# Mutational analysis of a minibinder against a YceI-like protein

The target was a bacterial lipid/polyisoprenoid-binding YceI-like domain-containing protein.

Target sequence: MKKLFLLITVSILWSLTSLSQEKLNINIQKSTIKWIGEYTFYFGGHNGFINFKEGYFIKQNTVITGGEFIIDMNSITNTDIEEQKGKDGLVDHLKNEDFFDVKKYPLGKLVITKVEYVDKTNARLEANLTLKGITKPINFRAEFNYQEKELQTRFKIDRKRWNVNYESKFKDGAISDAIGFEVSIKL

Starting binder sequence: EEILLIDSQIERLQEAVASGEAVATPDIEEDSFYHDPAEDQPRHRLVLGGVTYRLRDRRLRRL

Folding the sequences together gives this model.
């Protein structure tokens, strides 16, 4: 009886330590993704926002070790164009087949594959980004603000890696293949 | 050696990219967390005539 009870209690304790992993759902309404278009030869470009559809971090003990985020590609907006017709025209183009093809691929996905802490608030993240059904690895530096329960990052992608192949006309300032993202994720 | 491009040189490079004579590819860096847009200048590699250049804020340098 005592030996069997000890074996059961040890097994339960080992199981409890293996369950120290926790999913931390993000606050969709307080989290933002800013997209930033660029020109090849000039500073500037268009910008706007995209919404998360859902997402969570994975916490093991006291640290974030992973996460998965679903991005609503239908939510794309433009912020810098003042004329509504021009604003709507740009957004329609970004959703078009020669860009993100949102009708066929309404969801983006980002899966954190590695978190390498530099210090208590800074980490290098490796992730798999899915756009237009194509998954490619990216990496970026992120900063965690414990008091605000917020992760911030900024990175660029080469859109051609995801088959976003639109080529601008030369008189439009030669739109870069780079897309910048400024991301704030709140819990 | 780095060359600062004037507007007429940029216009010719834009035409070269549009025609496919030159290819501009973003030079993506891992450490790009910036709050100041002025410090996040466009960064590209430009291939023209078989030569690769680094393009940063109107500055062209042969690699």
């Amino acid at each position: 009886m005592k030996k069997l009870f000890l074996l059961i209690t040890v097994s339960i304790l080992w199981s409890l330590t293996s369950l120290s992993q926790e999913k931390l759902n993000i606050n969709i309404q307080k989290s933002t993704i800013k997209w930033i278009g660029e020109y090849t030869f000039y500073f500037g470009g268009h910008n706007g926002f995209i919404n998360f559809k859902e997402g969570y971090f994975i916490k093991q003990n006291t640290v974030i070790t992973g996460g998965e985020f679903i991005i609503d590609m239908n939510s794309i907006t433009n912020t810098d164009i003042e004329e509504q017709k021009g604003k709507d025209g740009l957004v329609d183009h970004l959703k078009n087949e020669d860009f993100f093809d949102v009708k066929k691929y309404p969801l983006g996905k980002l899966v954190i594959t590695k978190v390498e802490y530099v210090d208590k608030t800074n980490a290098r993240l490796e992730a798999n980004l899915t756009l237009k059904g194509i998954t490619k690895p990216i990496n970026f530096r992120a900063e965690f603000n414990y008091q605000e329960k917020e992760l911030q990052t900024r990175f660029k992608i080469d859109r051609k890696r995801w088959n976003v192949n639109y080529e601008s006309k030369f008189k439009d300032g030669a739109i870069s293949d780079a897309i910048g993202f400024e991301v704030s994720i709140k819990l | 050696e780095e060359i600062l491009l004037i507007d007429s040189q940029i216009e010719r490079l834009q035409e070269a990219v549009a025609s496919g004579e030159a290819v501009a590819t973003p030079d993506i860096e891992e450490d790009s967390f910036y709050h100041d847009p002025a410090e996040d200048q466009p960064r590209h590699r430009l291939v023209l005539g078989g030569v690769t250049y680094r393009l940063r804020d109107r500055r062209l340098r042969r690699l």

All structures and mutational effects described here were computed, and none was measured experimentally.

1. With Ile28→Asp + Glu30→Asp, the modelled interface deteriorated sharply, and no reliable pose emerged. In the starting template, binder loop residue Ile28 lay against target Lys156 and Ile157, while Glu30 formed a salt bridge with target Arg124 and touched Asn139. Losing a hydrophobic side chain or shortening the acid's reach could each have been responsible.

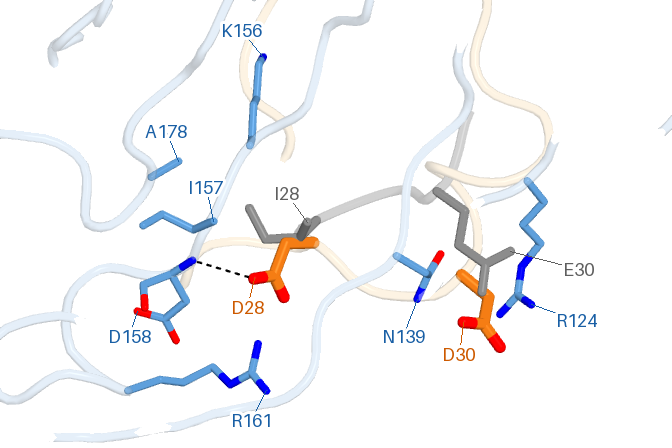
Ile28→Asp + Glu30→Asp near target Arg124, Asn139, Lys156 and Ile157, with old side chains gray, new ones orange and target residues blue. Throughout, dashed lines are the polar contacts of just the one model drawn; the text goes by what most predictions agree on, which may be fewer bonds.

2. Leu55→Trp left predicted affinity essentially unchanged, and the template was retained. On the binder's third strand, leucine had contacted target Thr40 and Phe41, whereas tryptophan reached only Phe41. The large indole ring apparently offered no net advantage.

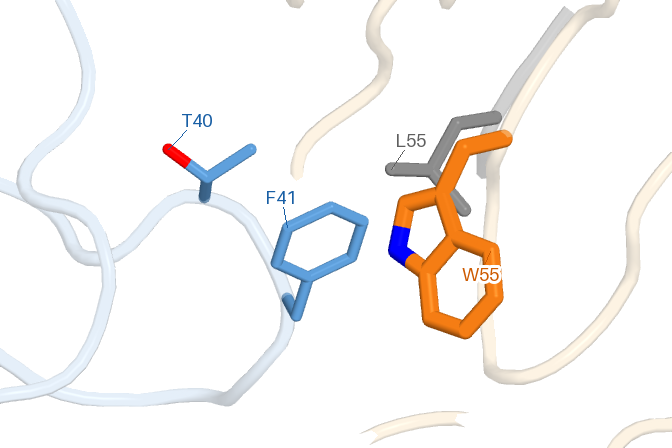
Leu55→Trp beside target Thr40 and Phe41.

3. The candidate Gln14→Arg + Arg58→Asn was predicted to bind far more weakly and could not be placed with confidence. Gln14, in the binder's first helix, had rested on target Phe41 and Gly173, while loop residue Arg58 only grazed target Phe41 and Tyr42. A long cation at the more engaged position seemed the likelier cause, although the mutations were not separated.

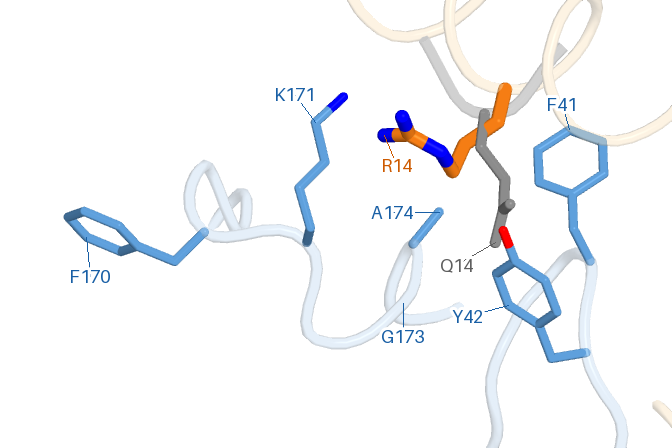
Gln14→Arg near target Phe41, Tyr42, Gly173 and Ala174.

4. Leu55→Phe improved the modelled interface, and this candidate became the template. Like tryptophan, phenylalanine kept the contact with target Phe41 and gave up Thr40, but here binder Leu46 also came to rest on Phe41. The smaller ring may have suited its aromatic partner while leaving room for neighbouring side chains.

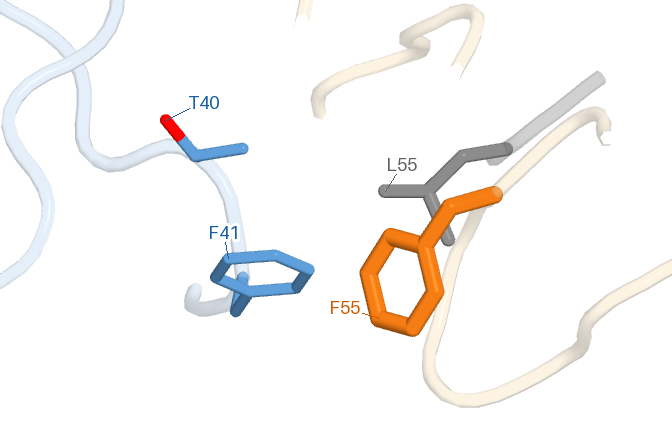
Leu55→Phe beside target Thr40 and Phe41.

5. Predicted affinity fell with His44→Phe. From the binder's second strand, histidine had packed against target Thr40 and hydrogen-bonded to its backbone and to Ser176. Phenylalanine touched Thr40 and Phe41, but its nonpolar ring could form neither bond, which probably explained the decline. Elsewhere, binder Pro42 gained contact with target Tyr42, and binder Leu46 left Phe41.

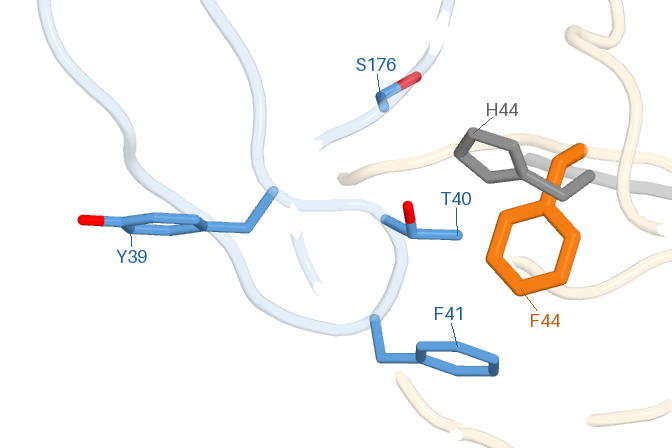
His44→Phe among target Tyr39, Thr40, Phe41 and Ser176.

6. Ala24→Glu + Ile28→Arg caused a large fall in predicted affinity, leaving no credible pose. Ala24, on the binder's first strand, had been at the fringe of target Thr40 and Asp177, and Ile28 had covered target Lys156, Ile157 and Asp158. Glutamate near Asp177 and arginine near Lys156 could both have met repulsion. As in candidate 1, a charge had replaced Ile28, but again not alone.

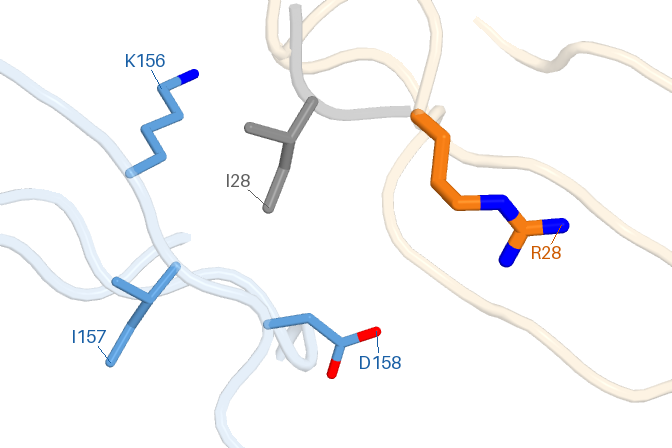
Ile28→Arg, laid onto the template's pose, beside target Lys156, Ile157 and Asp158.

7. Pro26→Ser made the modelled interface deteriorate severely, with no dependable pose remaining. The proline, in the binder's first strand, had nestled against target Asp158, Asp177 and Ala178. Serine offers less nonpolar surface and frees the backbone, so the ring probably supplied a close fit, rigidity or both.

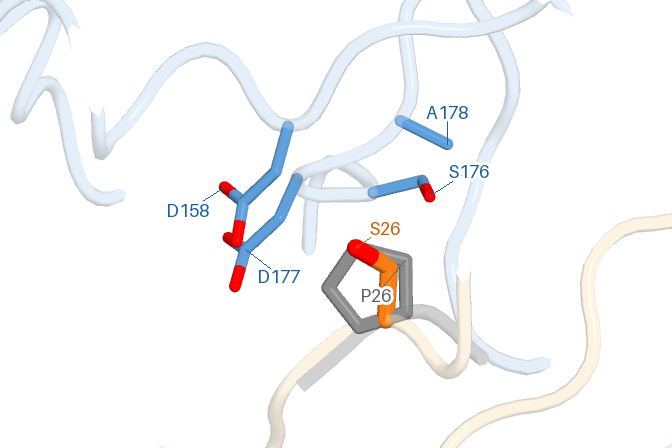
Pro26→Ser near target Asp158, Ser176, Asp177 and Ala178.

8. Much weaker binding was predicted for Ile10→Glu + Leu13→Tyr, whose placement on the target was uncertain. In the binder's first helix, Ile10 had contacted target Phe41 and Tyr42, and Leu13 had contacted Phe41. A carboxylate is poorly suited to covering aromatic rings, and tyrosine may have crowded the site, but their separate effects remained unknown.

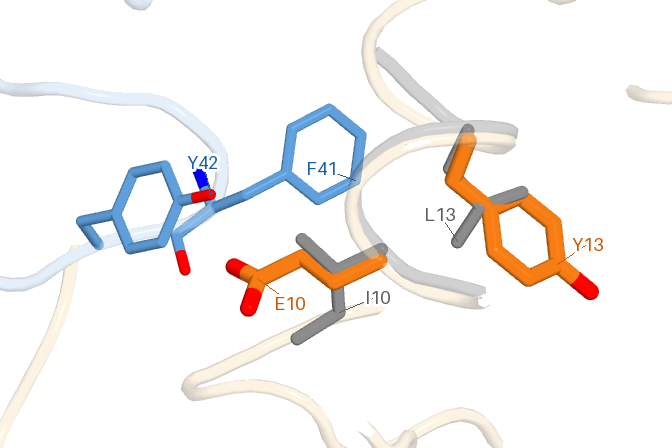
Ile10→Glu + Leu13→Tyr, laid onto the template's pose, beside target Phe41 and Tyr42.

9. Under Pro26→Phe + His44→Asp, predicted affinity dropped steeply and no trustworthy pose was found. Phenylalanine may have been too bulky for the proline's place beside target Asp158, Asp177 and Ala178. The short, charged aspartate may also have failed to reproduce histidine's bonds to target Thr40 and Ser176. Both positions had already proved sensitive individually.

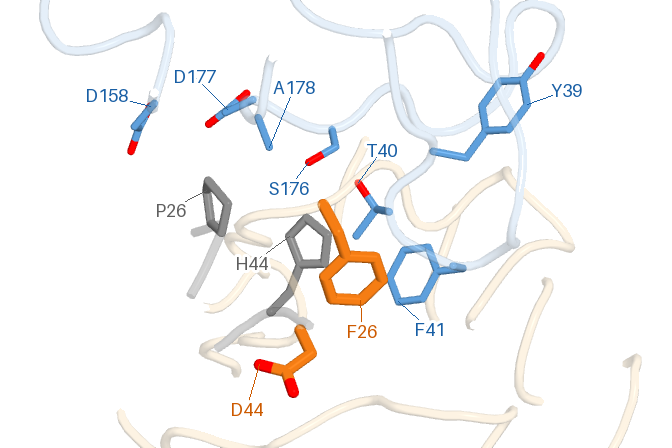
Pro26→Phe + His44→Asp, laid onto the template's pose, near target Thr40, Asp158, Ser176, Asp177 and Ala178.

10. The Asp31→His candidate was predicted to bind more weakly. In the template, this binder loop aspartate lay against target Arg124 and Arg141 and formed a salt bridge with Arg124. Histidine made no persistent target contact, and binder Leu46 lost touch with target Phe41. The pair of arginines appeared to favor a negative charge.

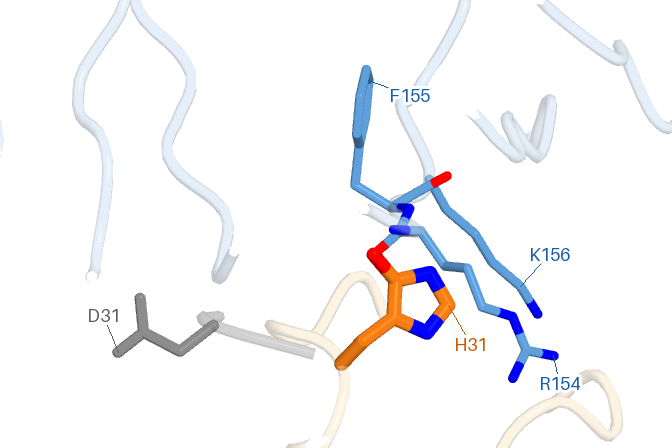
Asp31→His, with the old binder laid onto the new pose, shown with target Arg154, Phe155 and Lys156.

11. Gln14→Asn made no appreciable difference to the modelled interface and was not adopted. The binder's glutamine had packed against target Phe41 and hydrogen-bonded to Tyr42. Asparagine touched Phe41, Tyr42 and Gly173 and bonded to the backbone of target Ala174 instead, so one polar interaction seemed simply to replace another.

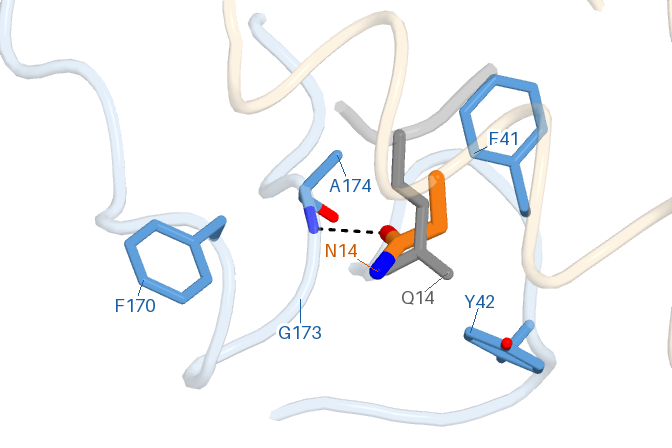
Gln14→Asn among target Phe41, Tyr42, Gly173 and Ala174.

12. With His35→Trp, predicted affinity rose, and the mutation joined Phe55 in the template. The histidine in this binder loop had only brushed target Arg154. Tryptophan spread across target Ile36, Arg154, Lys156 and Gly180, and its backbone hydrogen-bonded to Arg154. The broad ring probably exploited the space left by glycine and the aliphatic stems of the basic residues.

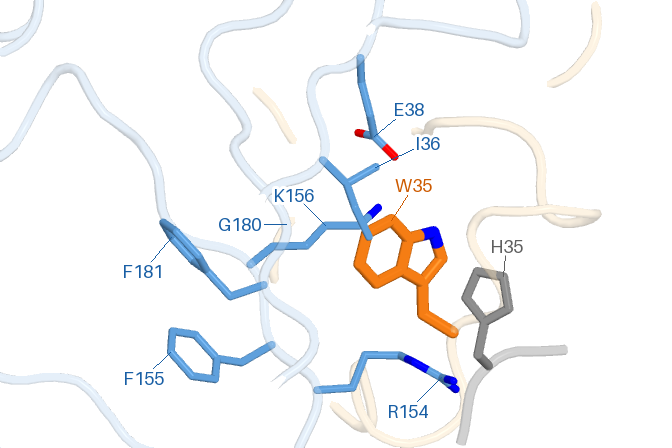
His35→Trp against target Ile36, Arg154, Lys156 and Gly180.

13. Ile10→Met + His44→Phe led to a large deterioration of the modelled interface. Methionine kept the contact with target Phe41 but lost Tyr42, and phenylalanine again forfeited the bonds to target Thr40 and Ser176. Binder Glu15 gained a salt bridge with target Lys171, while binder Ile28 and Leu46 lost target Asp158 and Phe41, respectively. The decline exceeded that in candidate 5, suggesting an added cost from methionine, although the templates differed.

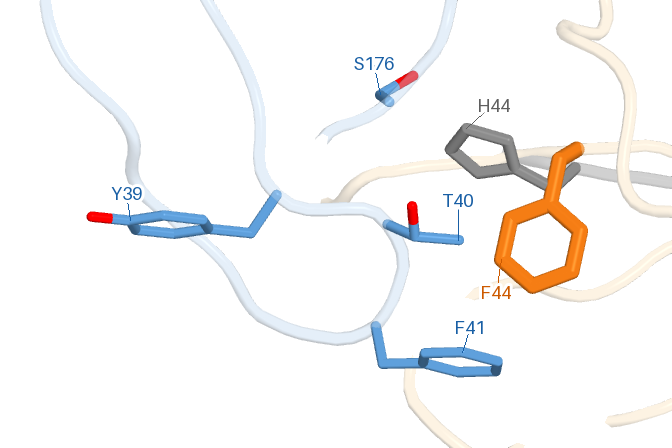
His44→Phe near target Tyr39, Thr40, Phe41 and Ser176.

14. For Phe33→Glu + His44→Tyr, predicted affinity fell a long way. Binder loop residue Phe33 had lain on target Arg141, Glu143 and Thr153, with its backbone bonded to Arg154, whereas glutamate held no stable contact. Tyrosine kept the bond to target Ser176 and exchanged that to the Thr40 backbone for bonds to Glu38 and the Tyr39 backbone. Binder Asp40 gained a salt bridge with target Lys156, and binder Leu46 left target Phe41. Since tyrosine stayed well engaged, losing Phe33 seemed the more probable cause, though this was not tested separately.

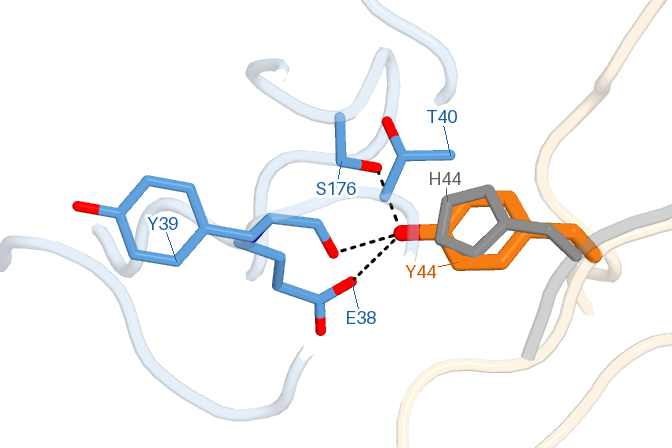
His44→Tyr among target Glu38, Tyr39, Thr40 and Ser176.

15. The candidate Gln14→Glu + Pro42→Thr was predicted to bind more tightly and became the template. Glutamate stayed against target Phe41 and Tyr42, trading the hydrogen bond with Tyr42 for one to the Ala174 backbone. In the binder loop, Pro42 had rested on target Phe43; threonine instead bonded to target Glu38 and Lys156 and added a bond from its backbone to Glu38. The gain came although binder His44 lost its bond to the target Thr40 backbone and binder Leu46 left target Phe41. Asn14 had reached Ala174 without benefit, which hinted at a role for threonine, but neither mutation was isolated.

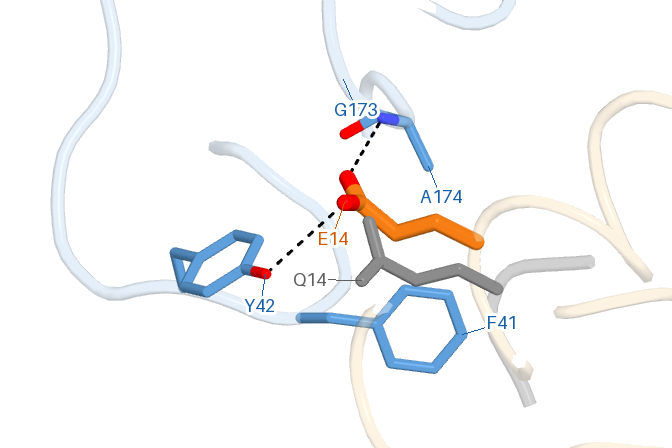
Gln14→Glu near target Phe41, Tyr42, Gly173 and Ala174.

The best design carried Gln14→Glu + His35→Trp + Pro42→Thr + Leu55→Phe. Its interface was modelled with confidence, and it was predicted to bind far more tightly than the starting design.

Final binder sequence: EEILLIDSQIERLEEAVASGEAVATPDIEEDSFYWDPAEDQTRHRLVLGGVTYRFRDRRLRRL

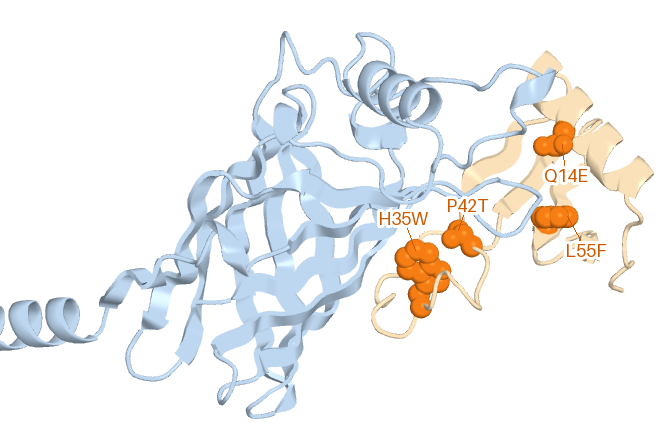
The final complex, with the target pale blue, the binder pale orange and side chains that differ from the start as orange spheres.

Overall, the predictions favored hydrophobic cover for target Phe41 and Tyr42, supplied by binder Ile10, Leu13, Val17 and Phe55, with phenylalanine preferred to leucine or tryptophan at 55. Along the target's strands, they favored tryptophan at binder position 35 and the retention of compact Pro26, hydrophobic Ile28 and aromatic Phe33. The binder acids Glu30 and Asp31 suited target Arg124 and Arg141. Hydrogen-bonding side chains suited the target's loops: binder His44 at Ser176 and, supported only as a pair, Glu14 at Ala174 and Thr42 at Glu38 and the nearby strand residue Lys156.

The clearest changes to avoid, each predicted to weaken binding on its own, were serine at binder position 26, histidine at 31 and phenylalanine at 44. Charges at 10, 28 or 33 and arginine at 14 also appeared unfavorable, although that evidence came only from paired mutations.